# A helical minibinder against CheW, substitution by substitution

The starting design is a 63-residue, three-helix minibinder against the chemotaxis protein CheW from Methanomicrobiales. None of these binders has been made or assayed, so every structure and binding outcome is computed.

Target sequence: MDGYIEIVDFELGGEHYALDIHLVREIVEMKPITEIPRTPPYIKGIMNLRGEITTILSLNELLSVPEKMDGDRKIIVLVPETSQGSNVGMIVDDVHSVMHVPESDIDLSREGYGDEVTDYLRGIIKIRREGGGEEDELTSLILWLDMKRLLENFFADAART

Starting design: SPEEERRIRAALEQIAEYLRKMGVSDEDARSFLEKLMEMGYTADDLEELVEFLRIVVEKMRNQ

A model of the two together, with the target as the first chain:
């Protein structure tokens, strides 16, 4: 039986990325962020989400991908298990939709679409246009991120004591 | 509660200490702490921020 994955399709720097939906707690609109002074650029600060402190990171900055400042930016809030038990949200340039993707549409070859991004890809999703009377054809590629590995490397130095 | 207030003070002092380790000036640290106090966070929230800043300090030292 063929397997499927469920992903959230989002944008960084005009490129499409995917994050496994089971890692996502919620997607929220931008709200005021309280900056933490002298943190690295990828740490934007903290945000109050329903009375809880949520740490806000820039996924663009983590992956060294340019930000699109004129977009409809969103925050993808992760389940705590993904972020070592911490409340973490990731700013992205836009969020599109939830998709069901057959595993047969996924290329596990991670040819470089960005030097740092390559280290954190699980694969590349090939999107084909499904027209009623039209043949399927390749229309776009989505970069499937390994969010757990990305955040694991972020937190790894703190776990060394 | 008095216990909650003690935990908040202790957490704020720990936050200030981590900010100093990060190279934050006394003035900027005070400004950030004032913002935290205005937001009315619980002791639990501030203690979570303490742990996050510990991670940040460790990561900055290992670069």
């Amino acid at each position: 039986m063929d397997g499927y994955i469920e992903i959230v399709d989002f944008e960084l720097g005009g490129e499409h990325y995917a994050l496994d939906i089971h890692l996502v707690r919620e997607i929220v609109e931008m709200k005021p962020i309280t900056e933490i002074p002298r943190t690295p650029p990828y740490i934007k600060g903290i945000m109050n989400l329903r009375g809880e402190i949520t740490t806000i990171l820039s996924l663009n900055e983590l992956l060294s991908v340019p930000e699109k400042m004129d977009g409809d930016r969103k925050i993808i809030v992760l389940v705590p298990e993904t972020s070592q038990g911490s409340n973490v949200g990731m700013i992205v340039d836009d969020v599109h939709s939830v998709m069901h993707v057959p595993e047969s549409d996924i290329d596990l070859s991670r040819e470089g679409y960005g030097d740092e991004v390559t280290d954190y890809l699980r694969g590349i999703i090939k999107i084909r246009r499904e027209g009623g009377g039209e043949e399927d054809e390749l229309t776009s590629l989505i970069l499937w991120l390994d969010m757990k590995r990305l955040l694991e490397n972020f937190f790894a130095d703190a776990a060394r004591t | 509660s008095p216990e909650e207030e003690r935990r908040i003070r202790a957490a704020l002092e720990q936050i200030a200490e981590y900010l100093r380790k990060m190279g934050v000036s006394d003035e900027d640290a005070r400004s950030f702490l004032e913002k935290l106090m205005e937001m009315g966070y619980t002791a639990d929230d501030l203690e979570e921020l303490v742990e996050f800043l510990r991670i940040v300090v460790e990561k900055m030292r290992n670069q």

The binder covers a largely hydrophobic surface. Its F32, in helix 2, lies along the target loop from T34 to P37, with the binder's L19, G23 and V24 gathered around the target's P37 and R38. Binder Y41, in the loop before helix 3, meets the target's N48 and I53. Helix 3 then runs across the target, with D45 against I53, L49 against I46, F52 among I43, T55 and F154, and I55, E58 and K59 facing the target's C-terminal helix.

Each variant is compared with the template, meaning the best design up to that point. Substitutions are always in the binder.

## 1. D45E

D45E causes a large predicted loss of binding. Near the start of helix 3, aspartate and glutamate both rest against the target's I53. Elsewhere, the target's I46 loses contact with binder L49 and picks up binder F32. These small shifts do not explain so large a loss, and D45 stays.

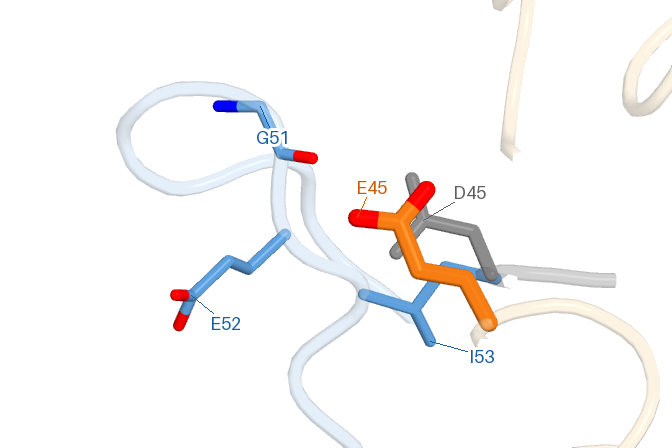
D45E near the target's G51, E52 and I53, with the old side chain in gray, the new one in orange and target residues in blue. The close-ups each come from a single predicted structure, whose polar contacts are dashed; only those that persist from model to model count as bonds in the text.

## 2. L49F

With L49F, predicted affinity rises. The leucine in helix 3 reaches only the target's I46, whereas phenylalanine spans I36, I46 and I53. Binder F32 also gains the target's I46, and binder Y41 extends to its G51 and E52. The ring probably fills this hydrophobic patch more completely and helps seat its neighbors. This variant becomes the template.

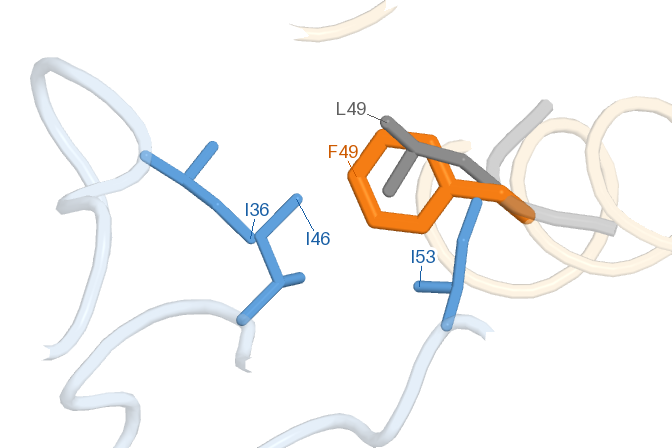
L49F with the target's I36, I46 and I53.

## 3. I55S

I55S is predicted to diminish binding. In the template, this helix 3 isoleucine leans against the target's F155 and A158, while serine only grazes F155. Binder F52 gains contact with F155, but binder K59 loses its salt bridge to the target's D157 and its hydrogen bond to the F154 backbone. A small polar residue seems a poor cover for this nonpolar surface, and I55 is kept.

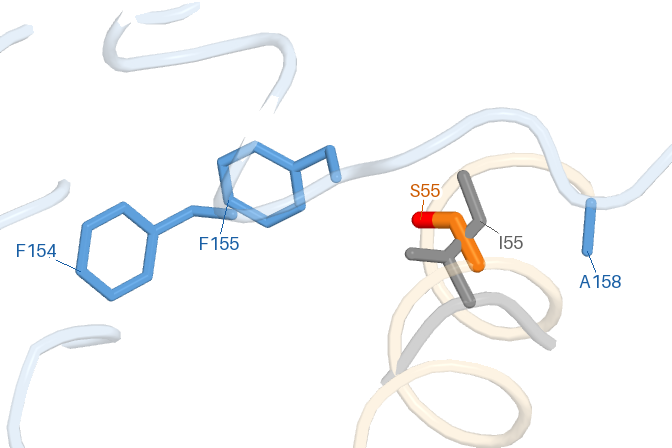
I55S beside the target's F154, F155 and A158.

## 4. M60D

Predicted affinity falls sharply with M60D. Methionine, near the end of helix 3, lies against the target's P40; aspartate makes no lasting contact, and the salt bridge from binder K59 to target D157 also disappears. A short, charged side chain presumably cannot replace a long, greasy one against a proline ring. The template keeps M60.

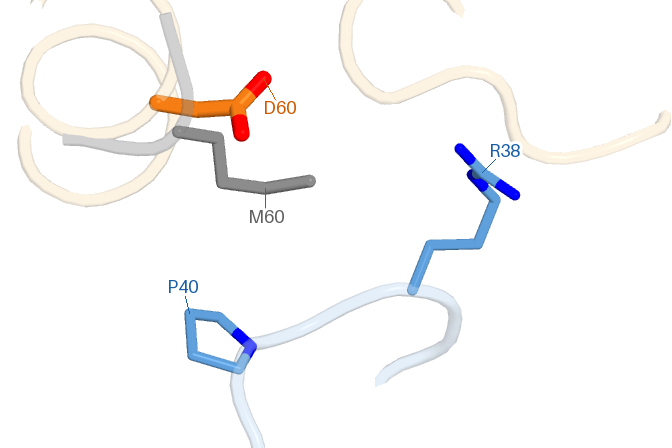
M60D near the target's R38 and P40.

## 5. E58I

E58I leaves predicted binding essentially unchanged. Glutamate and isoleucine both touch the target's A158 from helix 3, suggesting that this modest contact needs some aliphatic surface but no particular charge. The substitution is not adopted.

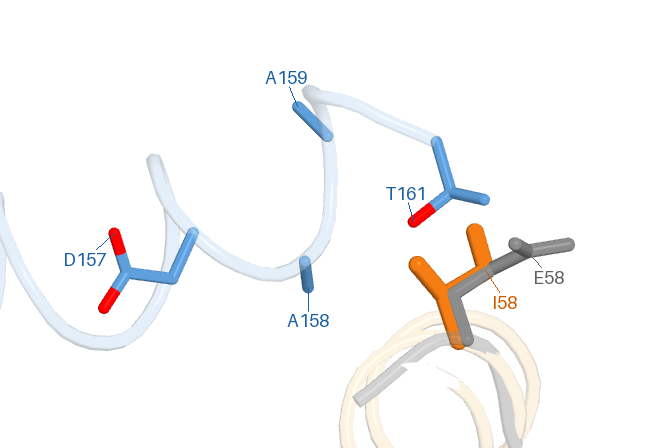
E58I with the target's D157, A158, A159 and T161.

## 6. M39L+N62H

M39L+N62H reduces predicted binding. In the template, M39 of helix 2 sits against the target's N48; leucine hardly reaches it, and binder Y41 loses N48 too. At the end of helix 3, N62 contacts and hydrogen-bonds to the target's T161, whereas histidine only brushes D157. Either change could be responsible, and neither is carried forward.

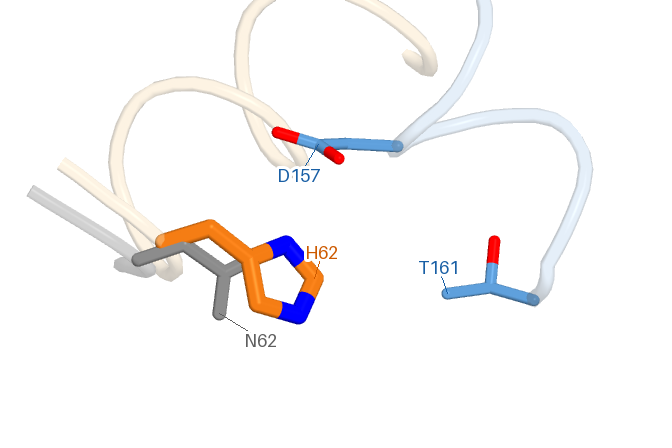
N62H near the target's D157 and T161.

## 7. F52G

F52G brings a large predicted loss, and the variant cannot be placed on the target with confidence. The phenylalanine sits in the middle of helix 3, bridging the target's I43, T55 and F154. Glycine removes the whole side chain and also favors helices poorly, so both an empty pocket and a looser helix may contribute. F52 stays.

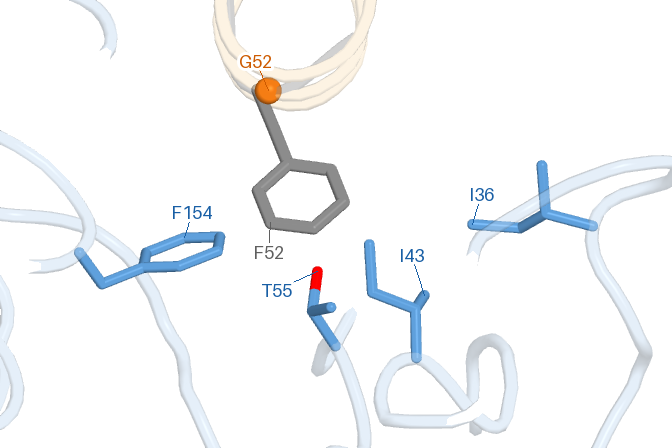
F52G laid onto the template's pose, with the target's I36, I43, T55 and F154.

## 8. L53F

Predicted binding is reduced by L53F. In the template, this helix 3 leucine only skims the target's I36, and phenylalanine makes fuller contact with it. The contacts therefore do not explain the loss; the ring may crowd the binder's own core. L53 is retained.

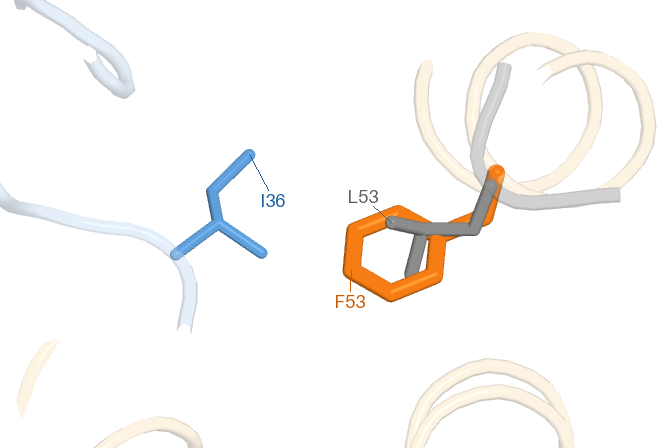
L53F next to the target's I36.

## 9. T42P+D45E

T42P+D45E is predicted to boost binding. In the loop before helix 3, threonine has no stable target contact, and proline lightly touches the target's G51. Binder E45 keeps the aspartate's contact with the target's I53, adds a hydrogen bond to that residue's backbone, and lies against the target's E52 despite their shared negative charge.

D45E alone gives a large predicted loss in variant 1, so context matters. Proline may stiffen the loop and position the glutamate, but F49 is also present now, and T42P is never tried alone. Both substitutions enter the template.

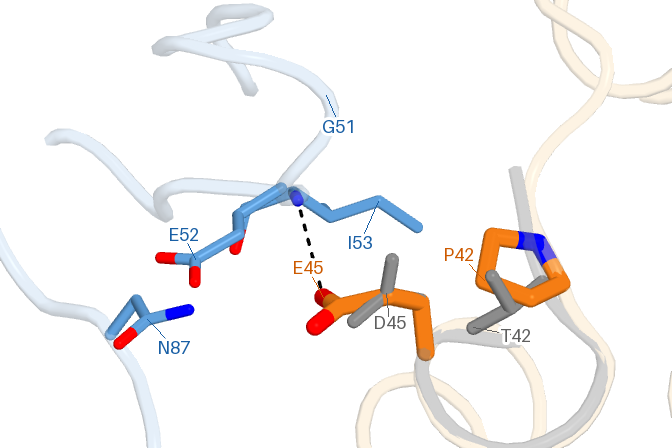
T42P+D45E with the target's G51, E52, I53 and N87.

## 10. F32E+Y41R

Predicted affinity drops steeply with F32E+Y41R, leaving no reliable bound model. In the template, binder F32 covers the target's T34 to P37 and I46, while binder Y41 covers its N48, G51, E52 and I53. Replacing both rings with charged side chains probably undoes two broad packing surfaces, though their shares cannot be separated. Both aromatics stay.

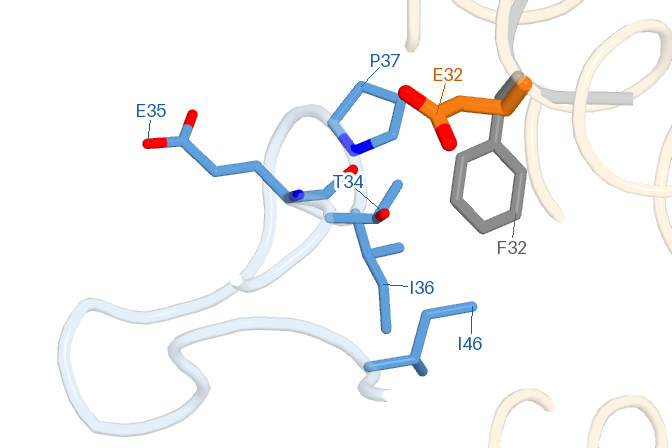
F32E laid onto the template's pose, with the target's T34, E35, I36, P37 and I46.

## 11. M22F

M22F gives a predicted loss. This residue at the end of helix 1 hydrogen-bonds to the target's R38 through its backbone. Phenylalanine keeps that bond and adds contact with the target's T39, so the contacts offer no clear explanation. The bulky ring may fit awkwardly at this edge, and M22 remains.

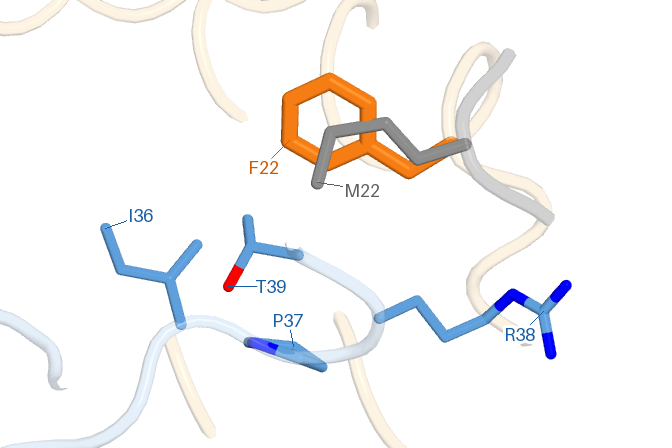
M22F beside the target's I36, P37, R38 and T39.

## 12. F32Y+E51K

With F32Y+E51K, predicted binding is greatly reduced. Tyrosine still follows the target's T34 to P37 but loses I46, while binder L53 gains the target's I36. Binder position 51, in helix 3, has no persistent target contact as either residue. The hydroxyl may be unwelcome near the isoleucine, but the charge reversal could also matter, for example within the binder. Neither substitution is kept.

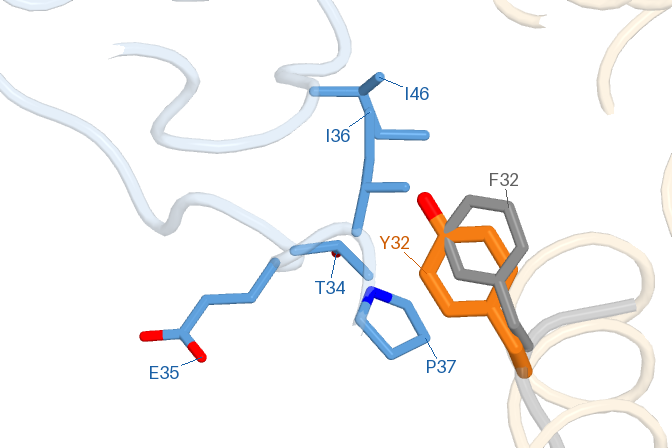
F32Y with the target's T34, E35, I36, P37 and I46.

## 13. F32Q

F32Q is predicted to diminish binding severely, and no dependable bound arrangement emerges. This time position 32 changes alone. Glutamine is polar and flexible, and probably cannot reproduce the flat, nonpolar face that phenylalanine offers the target's T34 to P37 and I46. That reading also fits the glutamate and tyrosine variants. F32 stays.

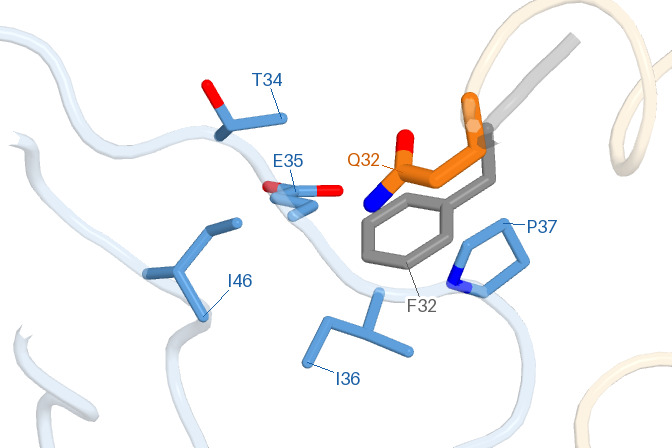
F32Q laid onto the template's pose, with the target's T34, E35, I36, P37 and I46.

## 14. F49L

Reverting with F49L makes little difference to predicted affinity. Leucine holds the target's I46 and I53 but gives up I36, which binder L53 now contacts; binder Y41 loses the target's E52. The ring's advantage in variant 2 thus appears to depend on context, and with P42 and E45 present either hydrophobic residue serves. The template keeps F49.

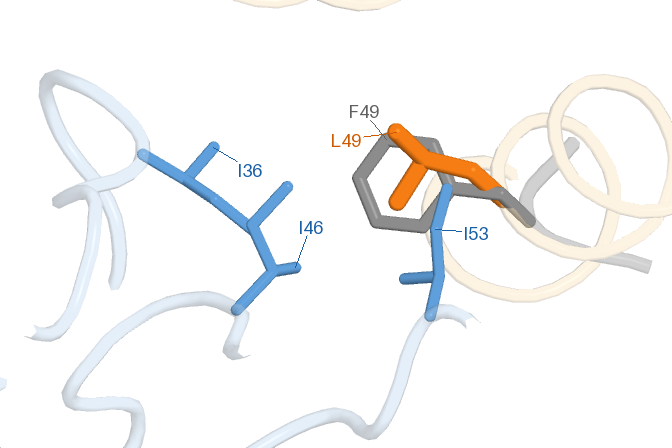
F49L among the target's I36, I46 and I53.

## 15. E48K

E48K yields a predicted gain. From helix 3, glutamate brushes the target's G85 and S86, and lysine just as lightly meets G85 and N87. Such faint contacts do not account for the improvement. The target is acidic overall, so exchanging a negative charge for a positive one may help at longer range. K48 joins the template.

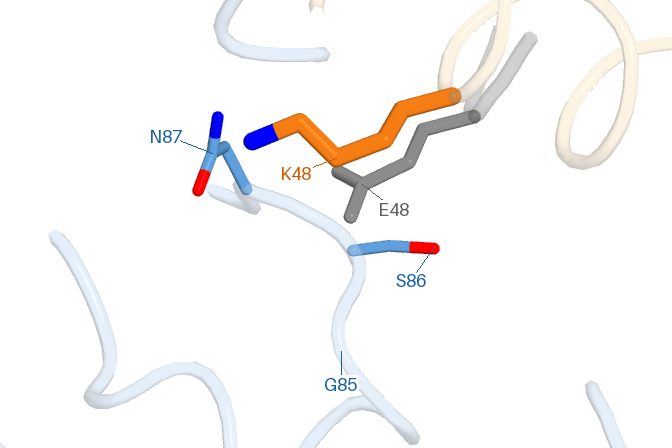
E48K near the target's G85, S86 and N87.

## 16. M22L

Predicted binding is about the same with M22L. The backbone hydrogen bond from binder position 22 to the target's R38 is no longer seen, and leucine makes only glancing contact with the target's P37, R38 and T39. That bond does not seem decisive. M22 is retained.

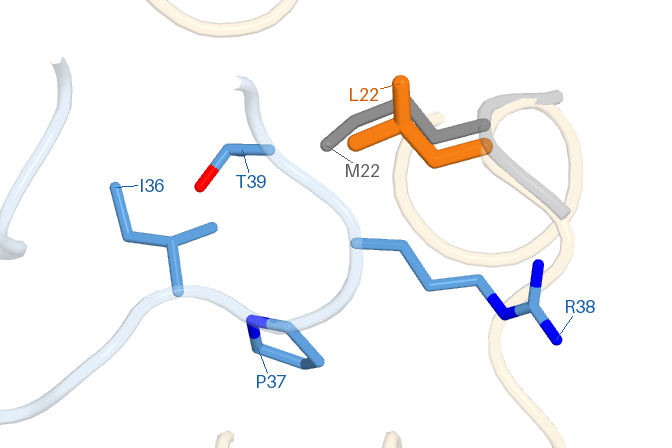
M22L beside the target's I36, P37, R38 and T39.

## 17. V24A

V24A has no appreciable effect on predicted binding. In the loop after helix 1, valine touches the target's P37 and R38, and alanine only P37. Binder M22 trades its hydrogen bond to R38 for a packing contact, and binder D28 gains P37, so neighbors may compensate for the smaller side chain. V24 stays.

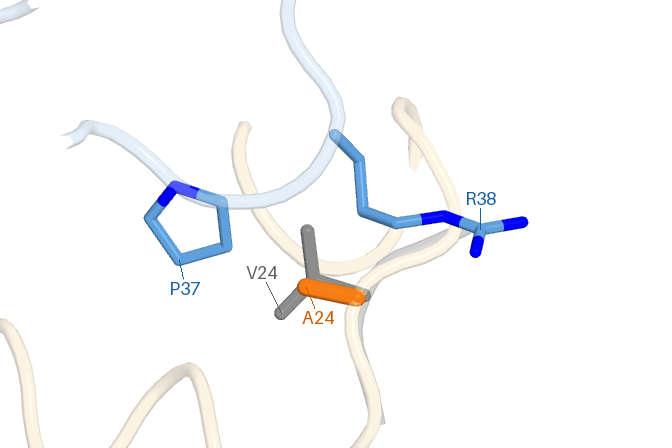
V24A with the target's P37 and R38.

## 18. M22L+R30Q

M22L+R30Q leaves predicted affinity roughly level. Here the leucine preserves the backbone hydrogen bond to the target's R38, so its absence in variant 16 is not an inevitable effect of leucine. Binder position 30, in helix 2, makes no sustained target contact as arginine or glutamine. The template is unchanged.

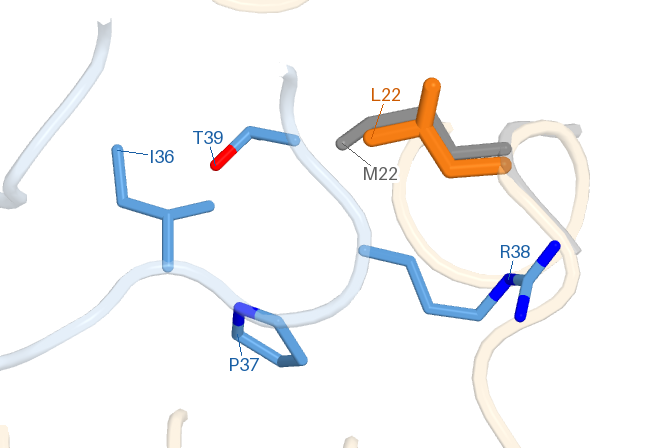
M22L with the target's I36, P37, R38 and T39.

## 19. E58I

On the current template, E58I again leaves predicted binding unchanged. The glutamate now hydrogen-bonds to the target's T161 as well as touching A158, and isoleucine rests against both. A polar contact and a nonpolar one appear interchangeable here, and E58 is kept.

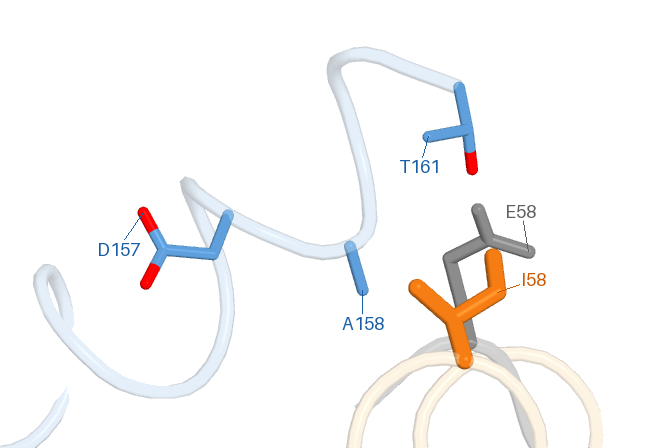
E58I with the target's D157, A158 and T161.

## The final design

The best design is variant 15, which carries T42P+D45E+E48K+L49F. Its predicted binding is greatly improved over the start, and its interface is modelled with confidence. All four substitutions cluster in the first part of helix 3 and the preceding loop, where binder E45 now also hydrogen-bonds to the target's N87.

Final design: SPEEERRIRAALEQIAEYLRKMGVSDEDARSFLEKLMEMGYPADELEKFVEFLRIVVEKMRNQ

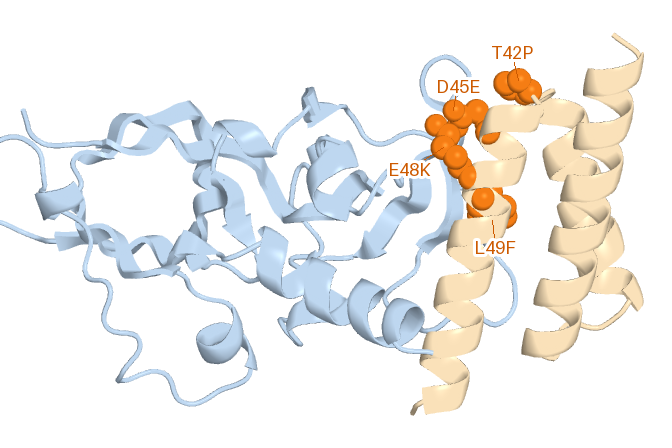
The final complex, with the target in pale blue, the binder in pale orange and side chains that differ from the start as orange spheres.

## What this target wants

The predictions favor a hydrophobic interface anchored by two binder phenylalanines: F32 against the target's T34 to P37 and I46, and F52 among its I43, T55 and F154. Around them, the binder does best with phenylalanine or leucine at 49, isoleucine at 55 against the target's F155 and A158, and methionine at 60 over its P40. Binder Y41 and the salt bridge from K59 to target D157 are reasonable to preserve, though neither is probed alone.

At the start of helix 3, the predictions favor P42 and E45 as a pair, and lysine over glutamate at 48. The edges are more forgiving, accepting leucine at 22, alanine at 24 and isoleucine at 58.

They argue against polar side chains at binder positions 32, 55 and 60, glycine at 52, and introducing E45 alone into the starting design. Extra bulk is no general remedy either, since phenylalanine at 22 or 53 adds target contact yet lowers predicted affinity.